Minibinder design against a death-on-curing family toxin

The starting design is a helical minibinder of 93 residues that lays its first helix across a mostly helical face of the target, a death-on-curing family toxin from a type II toxin-antitoxin system of a Deltaproteobacteria bacterium. All structures and binding effects described here are computed predictions, not laboratory measurements.

Target sequence: MSREIVWIPKLVALRVHAEQLRRHGGEDGMLNERILDSALARARTMVGYLPGAPLEELAASMAVAIAKGHAFVDGNKRTACVVSLMFLRLNGIEISASEDDLAAVFEDIAAGRMLESGLAQWFAENTLPPEW

Starting design: MSLEEILSKFVDLVTLGKFLIKLYERIKKNGNKALKKNASYKKKKLYKRYEGSDEAIDMADEVFDEDFDKLSSEEKAEKIEDVLEKYGFIKRN

Modelled complex:
């Protein structure tokens, strides 16, 4: 019995990035597309080794890789935030946190003050109850 | 501009993409029987479901254009496949 995980297509992640720049500004541009490829592939690889890997850990893996990897000139933190939250919602997990709390968490990730496991824990602690 | 608006928009895009993958697979397997209802009915239902997502609506428009009902089953599948590849839901390998 395998679970069916909904993955975020790369081109959808690129559309998310473009929308973030349109709404929030910043310099457009891709610095290293392979970093985005690797970020999205890493979570799939984790499931290959650990079929029961928690969704929060998969989301955190992608979020950290995008936020710290500098795939883009600007918008890395915002793209990481949206992509990871999309992933969780598509897989049945709703995060309840203010935009200010999310901004602070992703700043901590980018600065190295919070590690991937810390983000996974943070996601798990900020989940809305299932009846929502 | 809210975070919720952005999330909802792109979640809907991915959800529609998954529906189209299933439709493509059914057409490939079952041909004409996969399409018991015409494109106009499917388009109307999808537009109501996804009315808050311009990204999803644009993808639906690319699939269910005015020519879709005129296509053979094989041509319909190829059209869906082309749109899915354009949006990144499948790879051509």
């Amino acid at each position: 019995m395998s679970r069916e995980i909904v993955w975020i297509p790369k081109l959808v992640a690129l559309r998310v990035h473009a929308e973030q720049l349109r709404r929030h500004g910043g310099e457009d541009g891709m610095l290293n597309e392979r970093i985005l490829d690797s970020a999205l592939a890493r979570a799939r690889t984790m499931v290959g080794y650990l079929p029961g890997a928690p969704l929060e850990e998969l989301a955190a893996s992608m979020a950290v890789a995008i936020a710290k990897g500098h795939a883009f000139v600007d918008g890395n933190k915002r793209t990481a935030c949206v992509v990871s939250l999309m992933f969780l919602r598509l897989n049945g997990i709703e995060i309840s946190a203010s935009e200010d709390d999310l901004a602070a968490v992703f700043e901590d990730i980018a600065a190295g003050r919070m590690l991937e496991s810390g983000l996974a824990q943070w996601f798990a602690e900020n989940t809305l109850p299932p009846e929502w | 501009m809210s975070l919720e608006e952005i999330l909802s928009k792109f979640v809907d895009l991915v959800t529609l993409g998954k529906f189209l993958i299933k439709l493509y697979e059914r057409i490939k397997k079952n041909g004409n029987k996969a399409l018991k209802k015409n494109a106009s009915y499917k388009k109307k239902k999808l537009y109501k479901r996804y009315e808050g997502s311009d990204e999803a609506i644009d993808m639906a428009d690319e699939v269910f254009d005015e020519d879709f009902d005129k296509l053979s089953s094989e041509e319909k599948a190829e059209k869906i496949e082309d749109v899915l590849e354009k949006y990144g839901f499948i790879k051509r390998n």

Along helix 1, binder L7 and V11 cover a hydrophobic patch formed by target V82, L85, M86 and L90, while binder F10 lies among target R15, V16, E19 and M86. Binder L13, V14 and F89 gather around target V12. Salt bridges border this surface, joining binder E4 to target R89, binder K9 to target E19, and binder E55 to target R15. Each candidate is made from the working design, the best one so far, and compared with it.

1. E4I and V11M change helix 1, where E4 pairs with target R89 and V11 rests against target M86, R89 and L90. Together they are expected to hurt badly. The binder cannot be placed reliably, so there are no new contacts to interpret. The lost charge or the longer side chain at position 11 could be responsible.

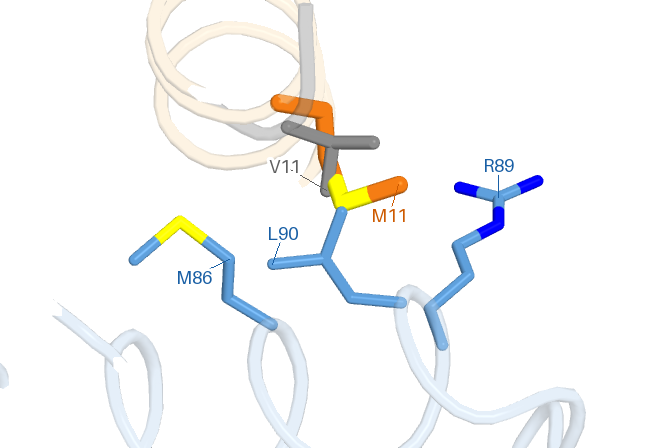
V11M beside target M86, R89 and L90, with the old side chain in gray, the new one in orange and target residues in blue. Here and below, any dashes link polar atoms that lie close in one sampled model; a bond that most other predictions lack is treated as absent in the text.

2. F10I replaces the ring lying among target R15, V16, E19 and M86, and K18W replaces a lysine touching target V6. This pair is expected to hurt severely, and no dependable binding position emerges. Branched isoleucine may fill the ring's space poorly, but its effect cannot be separated from that of the tryptophan.

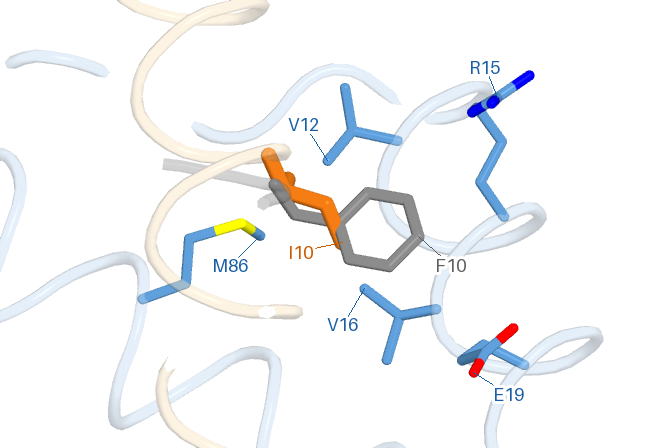
F10I with target V12, R15, V16, E19 and M86.

3. L7S puts serine in place of the leucine that contacts target V82, L85, M86 and R89. The substitution is expected to hurt. Serine only grazes target V82, L85 and M86, and a new contact between binder L3 and target L102 does not compensate. A small polar group probably leaves this hydrophobic patch poorly covered.

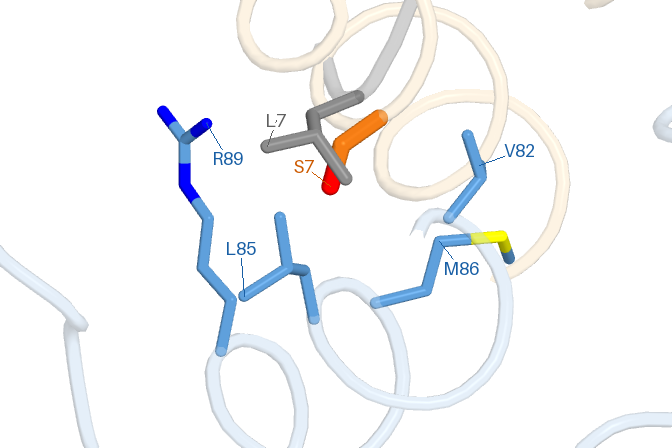
L7S with target V82, L85, M86 and R89.

4. L7Y changes the same leucine, while E85H changes a helix 4 residue that just brushes target L11. The combination is expected to hurt greatly. Tyrosine keeps contact with target L85, M86 and R89 but loses V82, and binder E4 loses its salt bridge to target R89. The ring may be too bulky here, although E85H could also contribute.

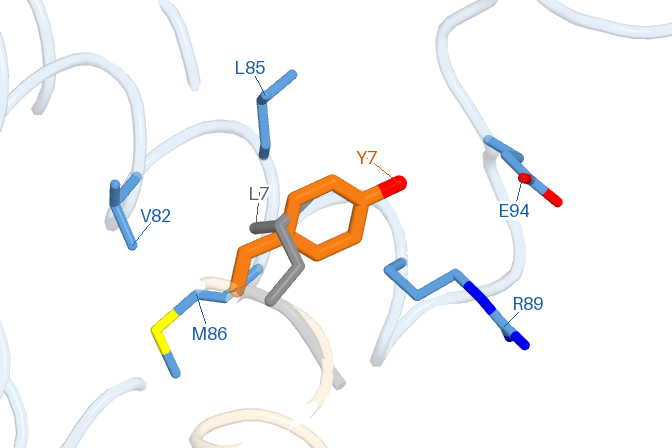
L7Y with target V82, L85, M86, R89 and E94.

5. E4F removes a glutamate that pairs with target R89 but also sits near the negative charge of target E94. It is expected neither to help nor to hurt, and is not kept. The ring settles against target E99 and L102, binder S8 gains a hydrogen bond to target R89, and binder L7 loses target V82. These gains and losses seem to balance, so the salt bridge appears replaceable.

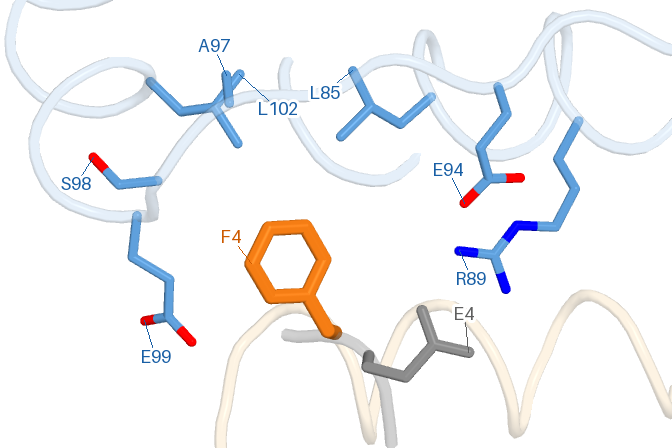
E4F with target R89, E94, E99 and L102 among the surrounding residues.

6. F10P places proline within helix 1, where phenylalanine touches target R15, V16, E19 and M86. The change is expected to hurt heavily, and the complex has no reliable arrangement. Proline lacks both the aromatic surface and the backbone NH needed for helical hydrogen bonding, so it may disturb the helix as well as the interface.

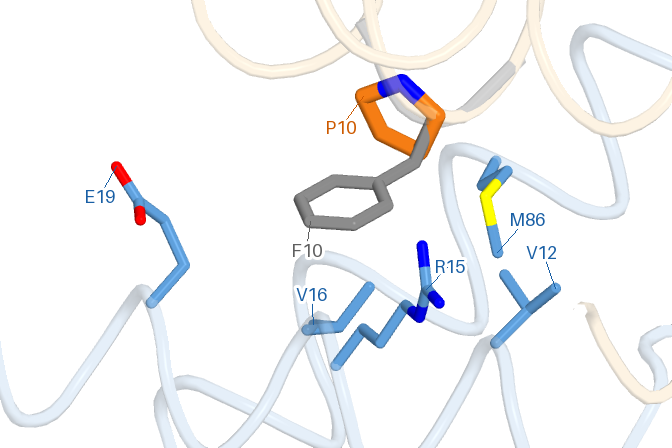
F10P with target V12, R15, V16, E19 and M86.

7. F10Y adds a hydroxyl to that same ring. Little difference is expected, and the working design keeps phenylalanine. Tyrosine preserves the ring's contacts and forms a hydrogen bond to target E19, while binder F89 loses touch with target V12. The site appears to accept either ring, with the new bond perhaps only repaying the cost of taking the hydroxyl out of water.

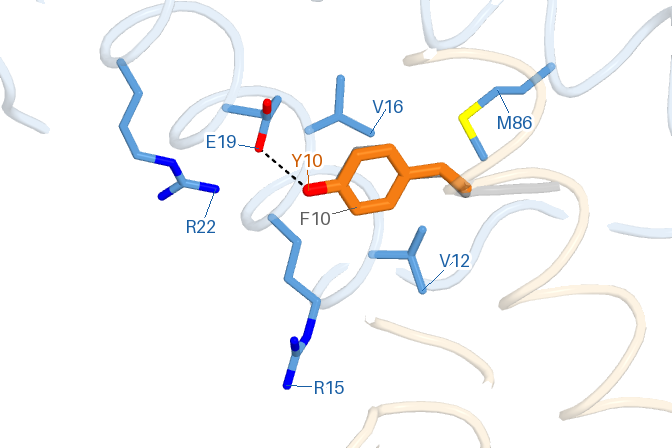
F10Y with target V12, R15, V16, E19, R22 and M86.

8. V14L enlarges a valine touching target V12 and L90, and F89Q replaces a loop phenylalanine lying on target P9 and V12. The two are expected to hurt by a wide margin. Leucine adds contacts with target P9 and M86, whereas glutamine scarcely reaches target P9 and V12. Lost aromatic cover is a plausible cause, but so is crowding by the leucine.

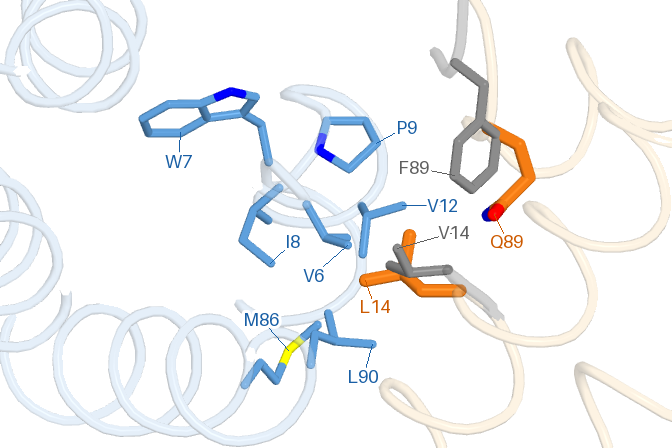
V14L and F89Q with nearby target residues, including P9, V12, M86 and L90.

9. I6D puts a negative charge where isoleucine touches target R23 and V82, and Y87W enlarges a helix 4 ring resting on target R15. The pair is expected to help, and this candidate becomes the working design. Aspartate forms a salt bridge with target R23 and a hydrogen bond with target Q20, while tryptophan stays against target R15. Binder S2 now touches target R23, and binder K9 rests against target E19. The polar pairing may outweigh the drawback of binder D6 and E55 both lying near acidic target E19, but neither substitution can be credited alone.

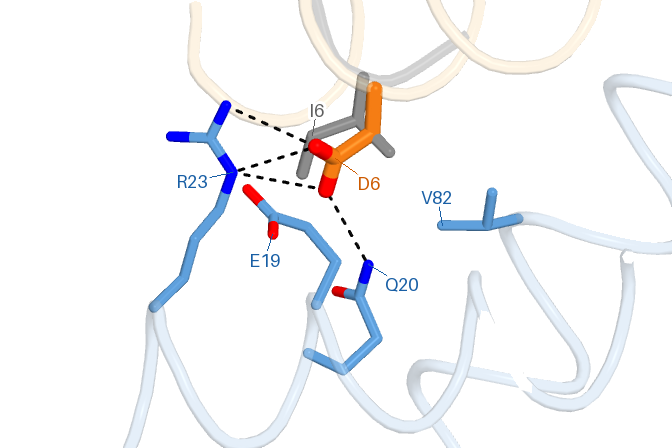
I6D with target E19, Q20, R23 and V82.

10. L3M exchanges a leucine touching target E99 for a longer, more flexible side chain. Binding is expected to stay about the same, so leucine remains. Methionine reaches target C81 and V82 as well as E99, with a backbone hydrogen bond to the last. These added contacts bring no clear predicted gain, possibly because holding a flexible chain still has a cost.

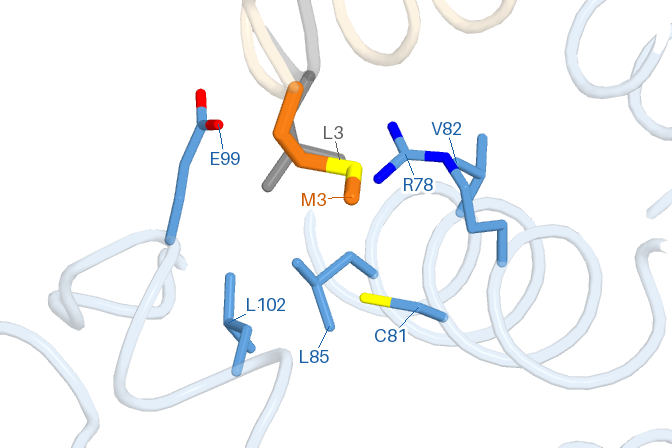
L3M with target R78, C81, V82, L85, E99 and L102.

11. E5V removes a glutamate that now pairs with target R23, and V11D replaces the valine against target M86, R89 and L90. These substitutions are expected to hurt sharply, and the binder's placement becomes uncertain. Burying a carboxylate against methionine and leucine is probably costly even with an arginine nearby, and losing the salt bridge may add to the damage.

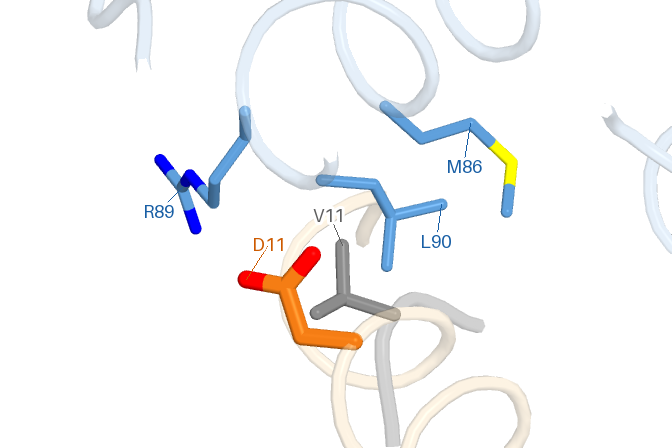
V11D, laid onto the earlier design's pose, with target M86, R89 and L90.

12. E55D shortens the helix 3 acid that pairs with target R15 and lies near target E19. No appreciable change is expected, and it is not carried forward. Aspartate keeps the salt bridge, lies against the arginine and is no longer close to target E19, while binder F89 loses target V12. Either acid seems able to serve here.

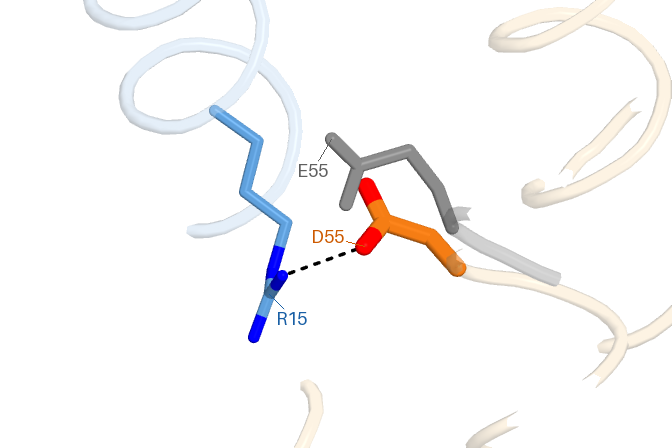
E55D with target R15.

13. D6F puts an aromatic ring in place of the aspartate bonded to target Q20 and R23. It is expected to hurt a great deal. Phenylalanine touches target V16, E19, Q20, R23 and V82, but cannot make the polar bonds. Target R23 also loses its contact with binder S2 and its salt bridge with binder E5, touching binder M1 instead. Broader packing appears to be a poor trade for charge pairing at this edge.

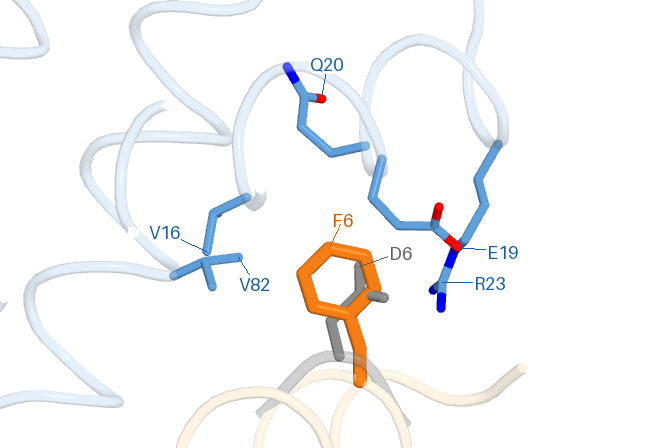
D6F with target V16, E19, Q20, R23 and V82.

14. F10S swaps the ring among target R15, V16, E19 and M86 for a small polar side chain. This is expected to hurt strongly. Serine retains only target M86. Binder L7 loses target V82, and binder S2 and E5 give way to M1 at target R23. The ring probably both fills its own site and helps seat the rest of the helix.

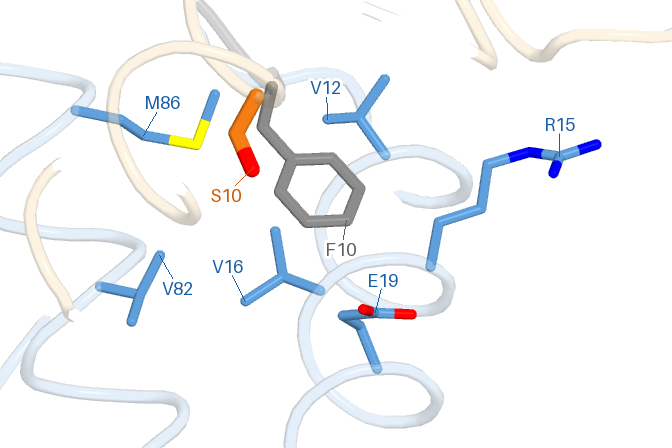
F10S with target V12, R15, V16, E19, V82 and M86.

15. E5F replaces the glutamate that forms a salt bridge with target R23. The exchange is expected to hurt. Phenylalanine lies against the arginine, and binder E55 is no longer near target E19, but the salt bridge is gone. This suggests that target R23 is better served by an opposite charge than by a ring.

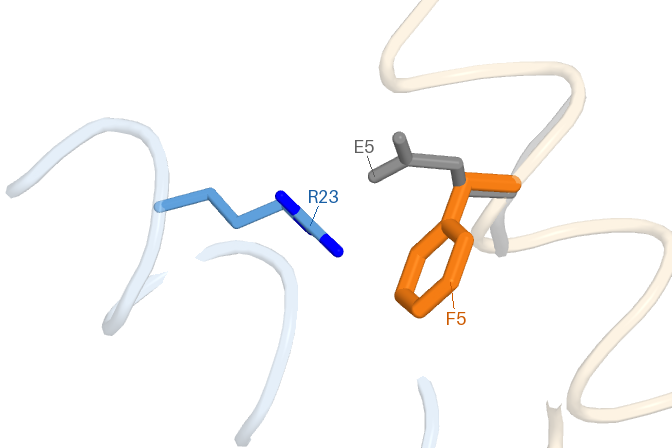
E5F with target R23.

16. L13A trims a helix 1 leucine that touches target V12. The substitution is expected to help, and it joins the working design. Alanine hardly reaches target V12, but binder F10 now contacts that valine, binder V14 reaches target P9, and binder K86 meets target L11. Binder K9 loses its packing against target E19, while like charges separate between binder K9 and target R23 and between binder E55 and target E19. The small, helix-favoring alanine may let its neighbors settle more closely.

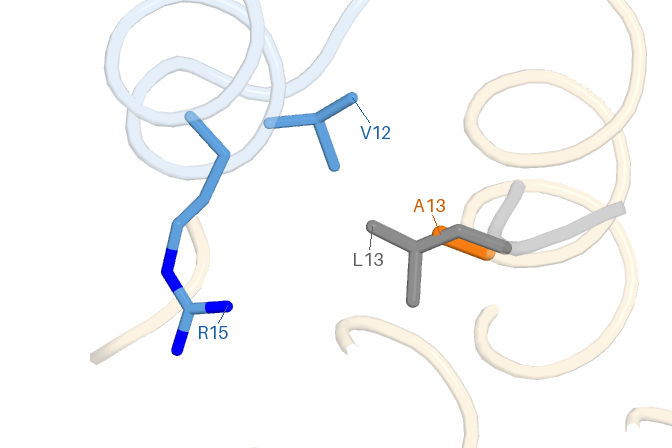
L13A with target V12 and R15.

The best design overall is candidate 16, which carries I6D, L13A and Y87W. It is predicted to bind better than the starting design, and its interface is modelled with confidence. Binder W87 lies against target L11, V12 and R15 and shares a backbone hydrogen bond with target L11, while binder D58 joins E55 in pairing with target R15.

Final design: MSLEEDLSKFVDAVTLGKFLIKLYERIKKNGNKALKKNASYKKKKLYKRYEGSDEAIDMADEVFDEDFDKLSSEEKAEKIEDVLEKWGFIKRN

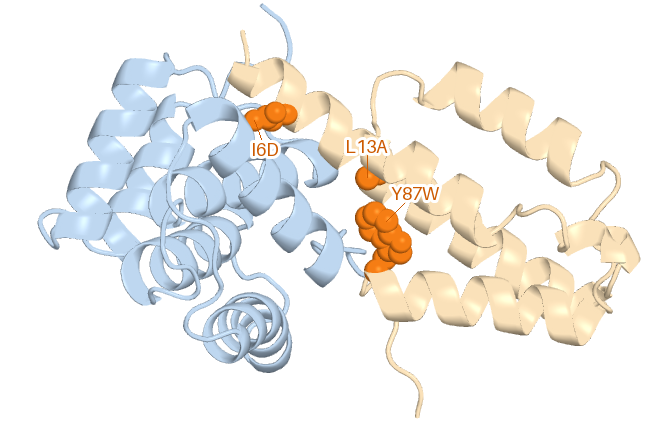
The whole final complex, with the target in pale blue, the binder in pale orange and the side chains that differ from the start as orange spheres.

For this target, the predictions favor a helix with a closely fitted hydrophobic center and acidic edges. At the center, binder position 10 does best with phenylalanine or tyrosine, position 7 with leucine, and position 13 with alanine in place of leucine. Valines at 11 and 14 and phenylalanine at 89 are sensible to retain, as is tryptophan at 87 alongside aspartate at 6, though that evidence comes from paired substitutions. At the edges, the predictions favor acids at binder positions 5 and 6 facing target R23, and accept either acid at 55 facing target R15. Binder positions 3 and 4 allow some variation. The changes to avoid are serine at 7 or 10, proline at 10, phenylalanine in place of the acids at 5 or 6, and probably a buried charge at 11.